Side-chain changes in a minibinder against a bacterial YCII-related domain-containing protein

Target sequence: MKYMLLICRDEQAWDRLSVTERQQIYGESMELAQELTSRGQYLGGSPLHPSSSATSVRVRDGKRLVTDGPFAETREQLGGYMLIDVKDLDEAIAIAARIPLARTSTVEVRPVREGPPK

Starting binder, 92 residues: DLRRELKRLIRIARRNNSPPLAYLADELEEILDDDDDDDDDARMEMLASAFEYAFENQYSRLSDDEVRMLLEIWRLMTAINDREERRRARRQ

Folding the sequences together gives this model.
Amino acid sequence: MKYMLLICRDEQAWDRLSVTERQQIYGESMELAQELTSRGQYLGGSPLHPSSSATSVRVRDGKRLVTDGPFAETREQLGGYMLIDVKDLDEAIAIAARIPLARTSTVEVRPVREGPPK
Amino acid sequence: DLRRELKRLIRIARRNNSPPLAYLADELEEILDDDDDDDDDARMEMLASAFEYAFENQYSRLSDDEVRMLLEIWRLMTAINDREERRRARRQ
């Protein structure tokens, strides 16, 4: 079963970390991703630029509406993702709990919809 | 020996002529050009900043092999940082 791990962070708290603390978080995340890859469980992932770099797009009455910033302004913002293929939700939760940002922020675990039946 | 460890990191970063990792190697060479600098904390912060830049701006361009090399660099940086923190703690 495939799960999207949506890795959130409080960007103000993130910016107050030392560069060494941020480097440690990134390295631990890379190490987890490499371990999952060796097990065939990692399908992709990346850090994202801050929410200030986001662009939101809607179409209403055939008209494109484009606004700067993320879809929602929340205390925690999406900062990265991992796509994983694991046995069940319990395994997905166990992996999410190993992501360093889960200790200070939130990792949302979302099952990926399968396509139409063959 | 921090200077030797930095030279090792530069060799790893340049090993495959990887454009995404070449920036990290250039920043690490700037650290080596610093004459007899006594501020090891500043050097470790510069290393962490160079890694952070490579990760944030280059990661999506990296092949699987380049990601493994970046992780190897990270492990060496972590080992260097741990040794420097233990050495500092003994001097206090």

The site lay mainly along a helical stretch of the target from Val19 to Gln34, with Ser46 and Pro47 on a nearby strand. In the starting design, the binder's third helix laid Ala48, Phe51, Glu52, Phe55, Glu56 and Tyr59 across this surface, while its fourth helix contributed Leu70, Leu71, Trp74 and Arg75. All structures and outcomes here were computed, and none was checked by experiment. Each trial was compared with the parent sequence, meaning the best design up to that point.

Trial 1, Glu52Leu/Phe55Tyr/Trp74Tyr, was predicted to improve binding. Binder residue 52 gave up a salt bridge to the target's Arg22, but as leucine it still lay against Val19, Arg22 and Tyr26 and also reached Gln23. Tyr55 kept the phenylalanine's contacts with the target's Tyr26, Met30 and Pro47. On the fourth helix, Trp74 had covered the target's Gln23, Gly27, Glu28 and Glu31, whereas the smaller Tyr74 rested on Gly27 and hydrogen-bonded to Gln24. The binder's Arg75 also gained a hydrogen bond to Gln34. Leucine plausibly suited the nonpolar surfaces of Val19 and Tyr26, although no mutation could be credited individually. All three were carried forward.

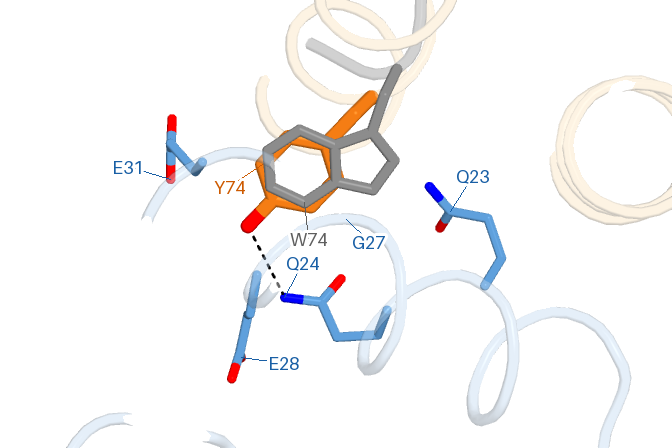
Trp74Tyr beside target residues Gln23, Gln24, Gly27, Glu28 and Glu31, with the old side chain in gray, the new one in orange and the target's residues in blue. The close-ups each come from a single predicted structure, whose polar contacts are dashed; the text goes by what most predictions agree on, which may be fewer bonds.

Trial 2, Ala54Ile/Val67Phe/Ile73Val, was superior by the score. Val67, on the fourth helix, had only grazed the target's Met30, and the larger phenylalanine settled against it. The binder's Tyr74 also picked up contact with Glu31. Positions 54 and 73 had no lasting contact with the target before or after. An aromatic ring pairs well with methionine's flexible, sulfur-containing side chain, making Phe67 a likely contributor, but the other mutations could have helped through the binder's own packing. This variant became the parent sequence.

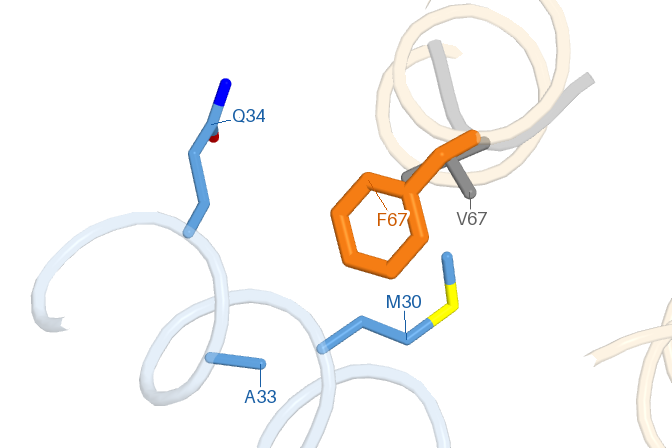
Val67Phe with the target's Met30, Ala33 and Gln34.

In trial 3, Glu56Asn/Ser60Ala/Leu71Met was predicted to impair binding severely. The variant could not be placed reliably on the target, so its contacts were unknown. In the parent sequence, Glu56 had lain against the target's Tyr26 and hydrogen-bonded to it, Leu71 had covered Met30, Glu31 and Gln34, and Ser60 had just brushed Ser46. The shorter asparagine and the more flexible methionine may have weakened contacts on both helices at once. The mutations were discarded.

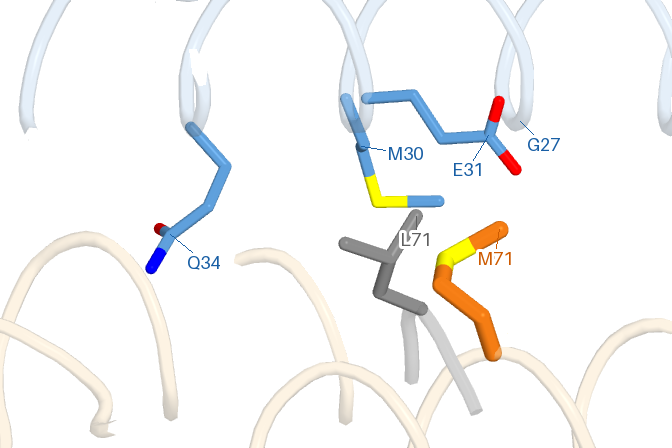
Leu71Met with the target's Gly27, Met30, Glu31 and Gln34.

Tyr23Asp, in trial 4, left the score essentially unchanged. This position was on the binder's second helix, where neither tyrosine nor aspartate engaged the target, which probably explained why so different a side chain was tolerated. The parent sequence was retained.

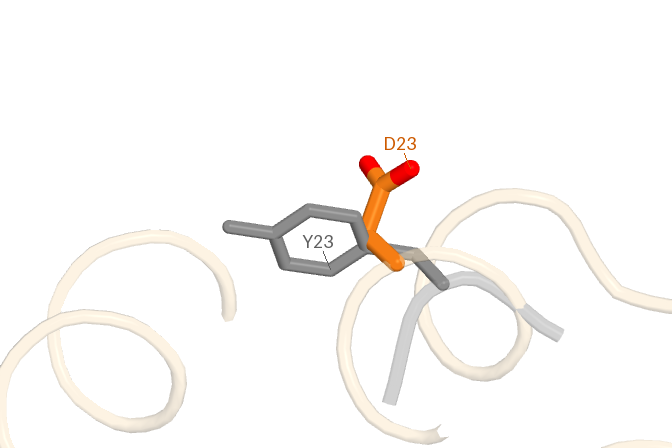
Tyr23Asp on the binder, with no target residue near enough to draw.

Trial 5 introduced Ala48Leu/Ser60Leu/Leu70Tyr and was far inferior by the score. No dependable model of the complex emerged. The binder's Ala48 had sat against the target's Val19, Thr20 and Gln23, Ser60 at the edge of Ser46, and Leu70 against Met30. Each replacement added bulk, so crowding was a reasonable explanation, particularly where a lone methyl group had already reached three target residues. The responsible position could not be identified, and none of the mutations was kept.

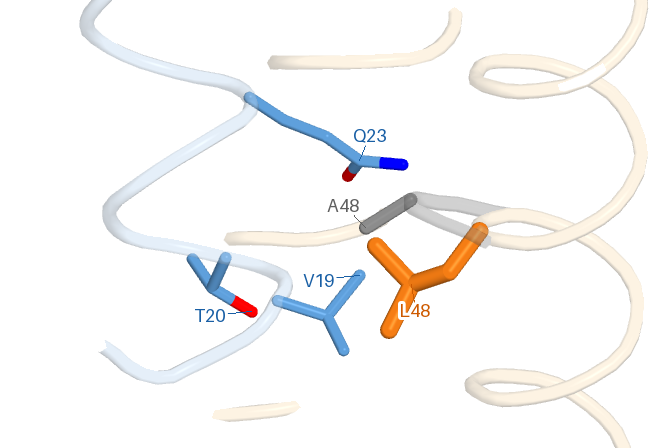
Ala48Leu with the target's Val19, Thr20 and Gln23.

For Tyr55Val/Glu56Asn/Tyr59Ser, trial 6, the prediction was a large impairment of binding. Its placement on the target was also uncertain. The binder's Tyr55 had spanned the target's Tyr26, Met30 and Pro47, Glu56 had bonded to Tyr26, and Tyr59 had rested on Ser46 and Pro47 while hydrogen-bonding to Tyr42. Shortening all three probably stripped away much of the third helix's contact surface, including two rings well suited to lying against proline. The parent sequence stood.

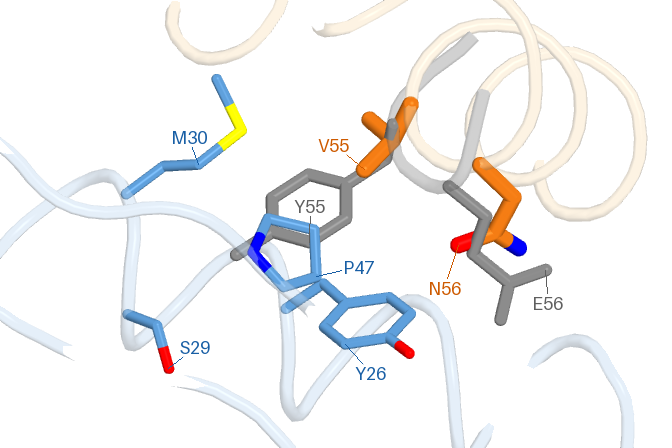
Glu56Asn and Tyr55Val, with the variant laid onto the earlier design's pose, beside the target's Tyr26, Ser29, Met30 and Pro47.

Ala48Ile/Tyr55Phe/Glu56Leu made trial 7 much inferior to the parent sequence by the score. Again there was no trustworthy bound arrangement to inspect. Phenylalanine at binder position 55 had made the same contacts as tyrosine in the starting design, so it was the least suspect mutation. Isoleucine may have been too bulky for Ala48's place beside the target's Val19, Thr20 and Gln23, and a leucine side chain could not reproduce Glu56's hydrogen bond to Tyr26. The set was dropped.

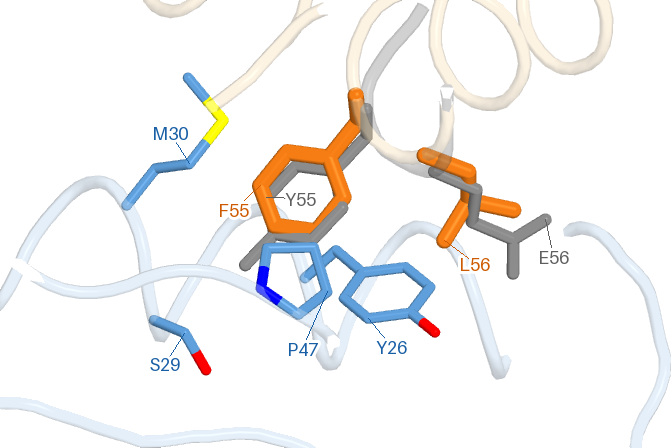
Tyr55Phe and Glu56Leu with the target's Tyr26, Ser29, Met30 and Pro47.

Trial 8, Leu52Met/Leu71Gln/Tyr74Phe, was predicted to impair binding. Met52 preserved the leucine's contacts, and Phe74 kept those of the tyrosine while adding the target's Glu28. Gln71, however, only skimmed Met30, Glu31 and Gln34, where leucine had fitted closely. Elsewhere, the binder's Glu56 lost its hydrogen bond to Tyr26, while Tyr59 gained one to the backbone of Gly45. Looser packing at 71 and the lost bond were plausible causes, and the variant was not kept.

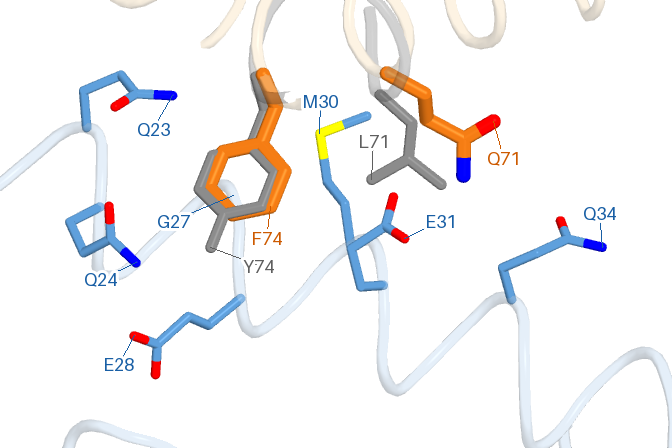
Tyr74Phe and Leu71Gln with the target's Gln23, Gln24, Gly27, Glu28, Met30, Glu31 and Gln34.

With Ala22His, trial 9, predicted binding stayed about the same. This second-helix position of the binder formed no persistent target contact with either side chain, so the added ring apparently had nothing to offer the interface. Alanine remained.

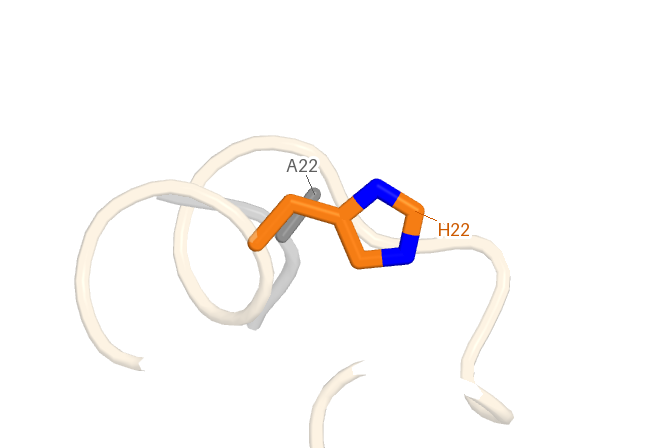
Ala22His on the binder, with no target residue within drawing range.

Trial 10 combined Glu56Asp/Leu71Tyr/Arg75Tyr and was predicted to impair binding greatly. Asp56 retained both the packing and the hydrogen bond with the target's Tyr26, leaving the visible damage on the fourth helix. Tyr71 touched Glu31 and hydrogen-bonded to Gln34 but no longer reached Met30, and Tyr75 scarcely met Glu31, where arginine had formed a salt bridge. The binder's Leu70 also came off Met30, and Tyr74 lost contact with Gln24 while gaining a hydrogen bond to Glu31. The new bonds apparently could not replace the charge pair and the nonpolar cover over Met30. The parent sequence was unchanged.

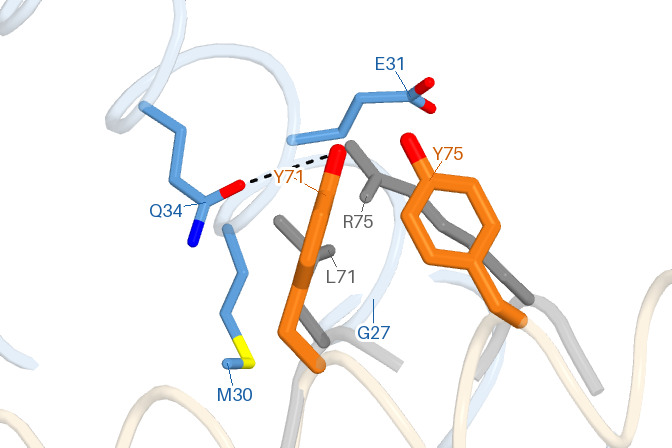
Leu71Tyr and Arg75Tyr with the target's Gly27, Met30, Glu31 and Gln34.

Leu52Met/Phe67Tyr/Leu71Gly, trial 11, proved markedly inferior by the score. Met52 again matched leucine's contacts with the target's Val19, Arg22, Gln23 and Tyr26, and Tyr67 stayed on Met30. Gly71 retained only faint contact with Met30 and Glu31, and none with Gln34. Glycine removes a side chain and tends to destabilize helices, so it was the likeliest cause, although it was not tested alone. These mutations were set aside.

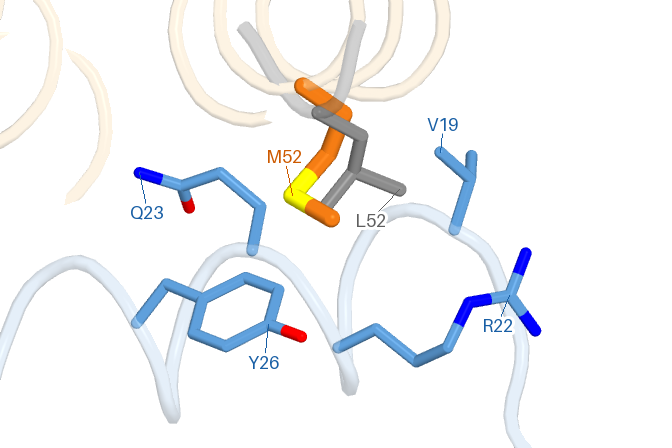
Leu52Met with the target's Val19, Arg22, Gln23 and Tyr26.

In trial 12, Tyr59Ser/Leu71Glu/Tyr74Gln was inferior by the score. Ser59 lost the tyrosine's contacts with the target's Tyr42, Ser46 and Pro47, and Glu71 made only marginal contact with Met30 and Gln34. Gln74 traded the ring's packing for a hydrogen bond to the target's Glu31, while the binder's Arg75 lost its salt bridge to that residue. Beyond the lost packing, a negative charge at 71 may have been unwelcome so near Glu31. Nothing was carried forward.

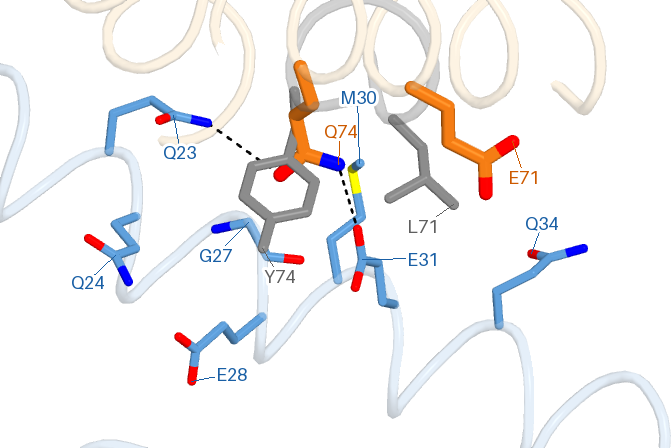
Tyr74Gln and Leu71Glu with the target's Gln23, Gln24, Gly27, Glu28, Met30, Glu31 and Gln34.

Trial 13, Phe51Met/Tyr55His/Tyr74Phe, came out roughly level with the parent sequence by the score. Phe51 had touched the target's Gln23, Tyr26 and Met30, whereas Met51 reached only Gln23, and the binder's Leu52 lost its own contact with Gln23. His55 kept a ring against Tyr26, Met30 and Pro47, and Phe74 again added Glu28. These conservative replacements seemed tolerable as a group, although gains and losses might have cancelled. They were not adopted.

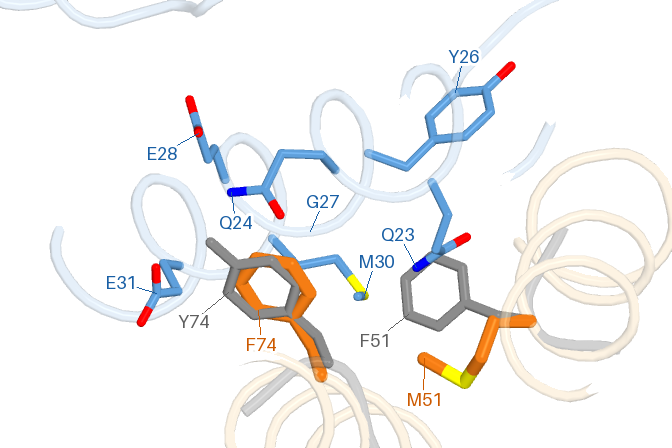
Tyr74Phe and Phe51Met with the target's Gln23, Gln24, Tyr26, Gly27, Glu28, Met30 and Glu31.

Asp38Glu/Met44Ala/Tyr59Val was predicted to impair binding in trial 14. Binder position 38, in a loop, stayed clear of the target, and position 44 only brushed Thr20 as either methionine or alanine. The clear difference was at 59, where valine lost the hydrogen bond to the target's Tyr42 and the packing on Ser46 and Pro47. As with serine, the side chain was probably too short to reach this patch. The parent sequence was kept.

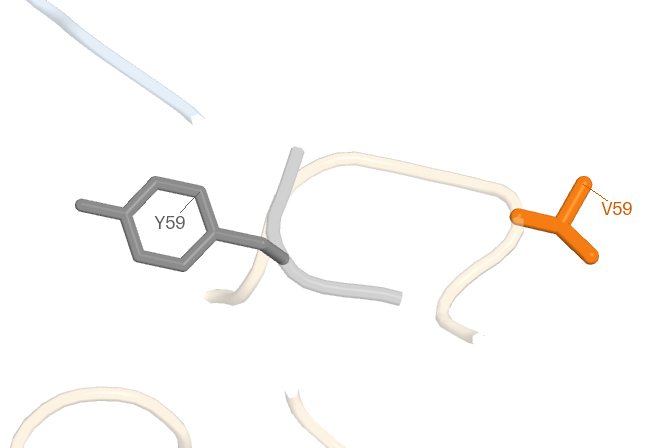
Tyr59Val, with the old binder laid onto the new pose and no target residue close enough to draw.

On its own in trial 15, Phe51Glu was inferior by the score. Glutamate hydrogen-bonded to the target's Gln23 but gave up the ring's packing on Gln23, Tyr26 and Met30. The binder's Ala48 also lost contact with Val19, and Leu52 with Gln23. Since methionine had been tolerated in trial 13 despite reduced contact, the cost may have come largely from putting a charge in a nonpolar part of the interface. Phenylalanine stayed.

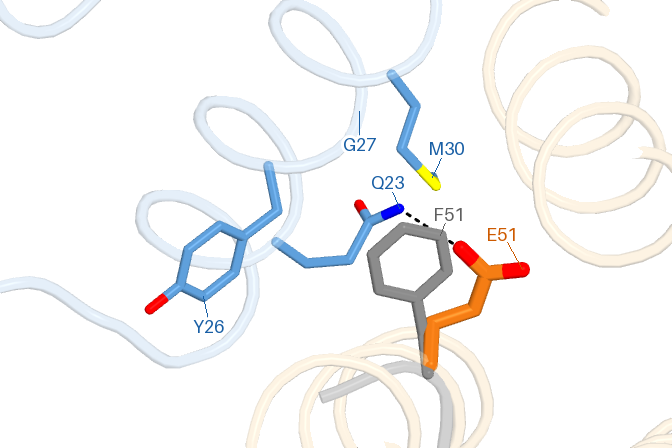
Phe51Glu with the target's Gln23, Tyr26, Gly27 and Met30.

Trial 16, Tyr74Ser, was predicted to improve binding. Tyrosine had lain across the target's Gln24, Gly27 and Glu31, and serine exchanged all of that for a hydrogen bond to Gln23. A large ring was therefore unnecessary here. A small polar side chain may have let the fourth helix sit more comfortably against the target, though the contacts alone did not establish this. The variant became the parent sequence.

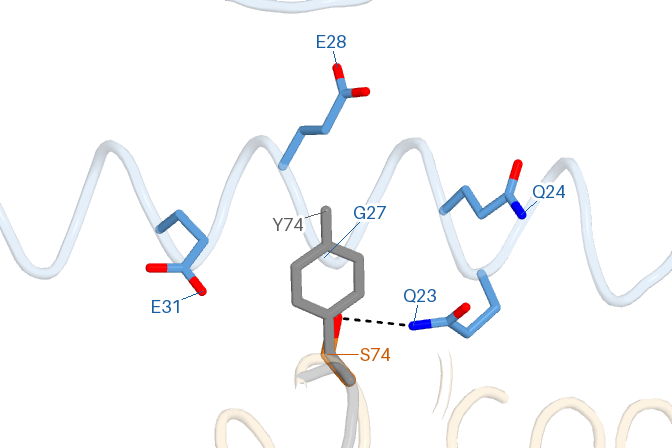
Tyr74Ser with the target's Gln23, Gln24, Gly27, Glu28 and Glu31.

Asp1Gly made no appreciable difference to the score in trial 17. The binder's first residue lay in a loop and had no stable target contact in either form, consistent with the neutral result. The mutation was not retained.

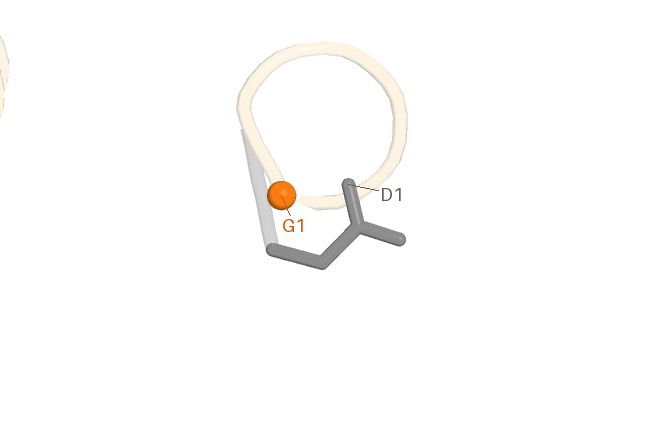
Asp1Gly on the binder, with no target residue near enough to show.

In trial 18, Glu45Asp left predicted binding much as it was. Both side chains, on the binder's third helix, touched the target's Val19, so shortening the residue while keeping its charge seemed to matter little. The parent sequence kept its glutamate.

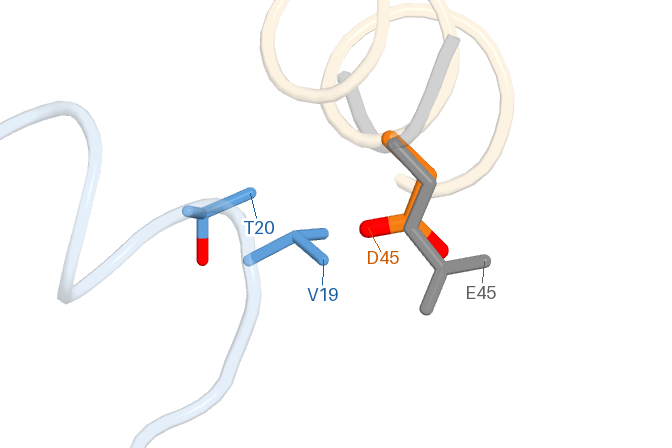
Glu45Asp with the target's Val19 and Thr20.

The best design overall came from trial 16 and carried Glu52Leu/Ala54Ile/Phe55Tyr/Val67Phe/Ile73Val/Trp74Ser relative to the start. It was far superior to the starting design by the score, and its interface was predicted with confidence.

Final binder: DLRRELKRLIRIARRNNSPPLAYLADELEEILDDDDDDDDDARMEMLASAFLYIYENQYSRLSDDEFRMLLEVSRLMTAINDREERRRARRQ

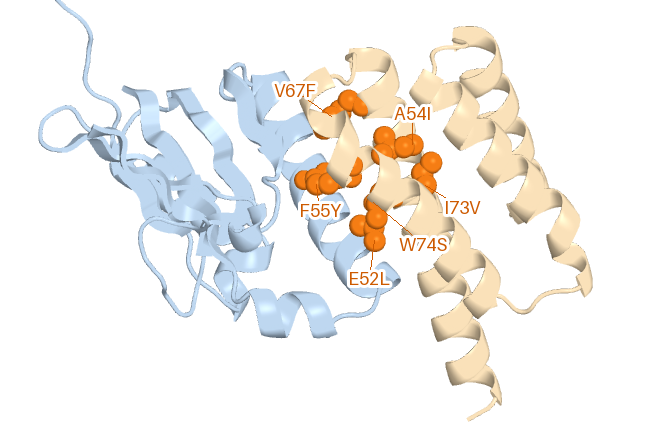
The whole final complex, with the target in pale blue, the binder in pale orange and the side chains that differ from the start as orange spheres.

For this target, the predictions favored broad nonpolar cover over Met30 and Tyr26. The binder's Phe51 and Tyr55 touched both, Phe67, Leu70 and Leu71 gathered around Met30, and Leu52 joined Tyr26 to the Val19 end of the site. They also favored a small residue at binder position 48, a ring at 55 and a long aromatic side chain at 59 to reach the target's Ser46 and Pro47. The preferred polar contacts ran from the binder's Glu56 to Tyr26, Ser74 to Gln23 and Arg75 to Glu31.

The predictions argued against a negative charge at binder position 51, added bulk at 48, short side chains at 59, and replacing Glu56 or Leu71. Of the interface preferences, only serine over tyrosine at 74 and phenylalanine over glutamate at 51 were isolated by single mutations that changed the outcome, and the rest were inferred from combined mutations and modelled contacts. Single changes away from the site, at binder positions 1, 22 and 23, offered no predicted benefit.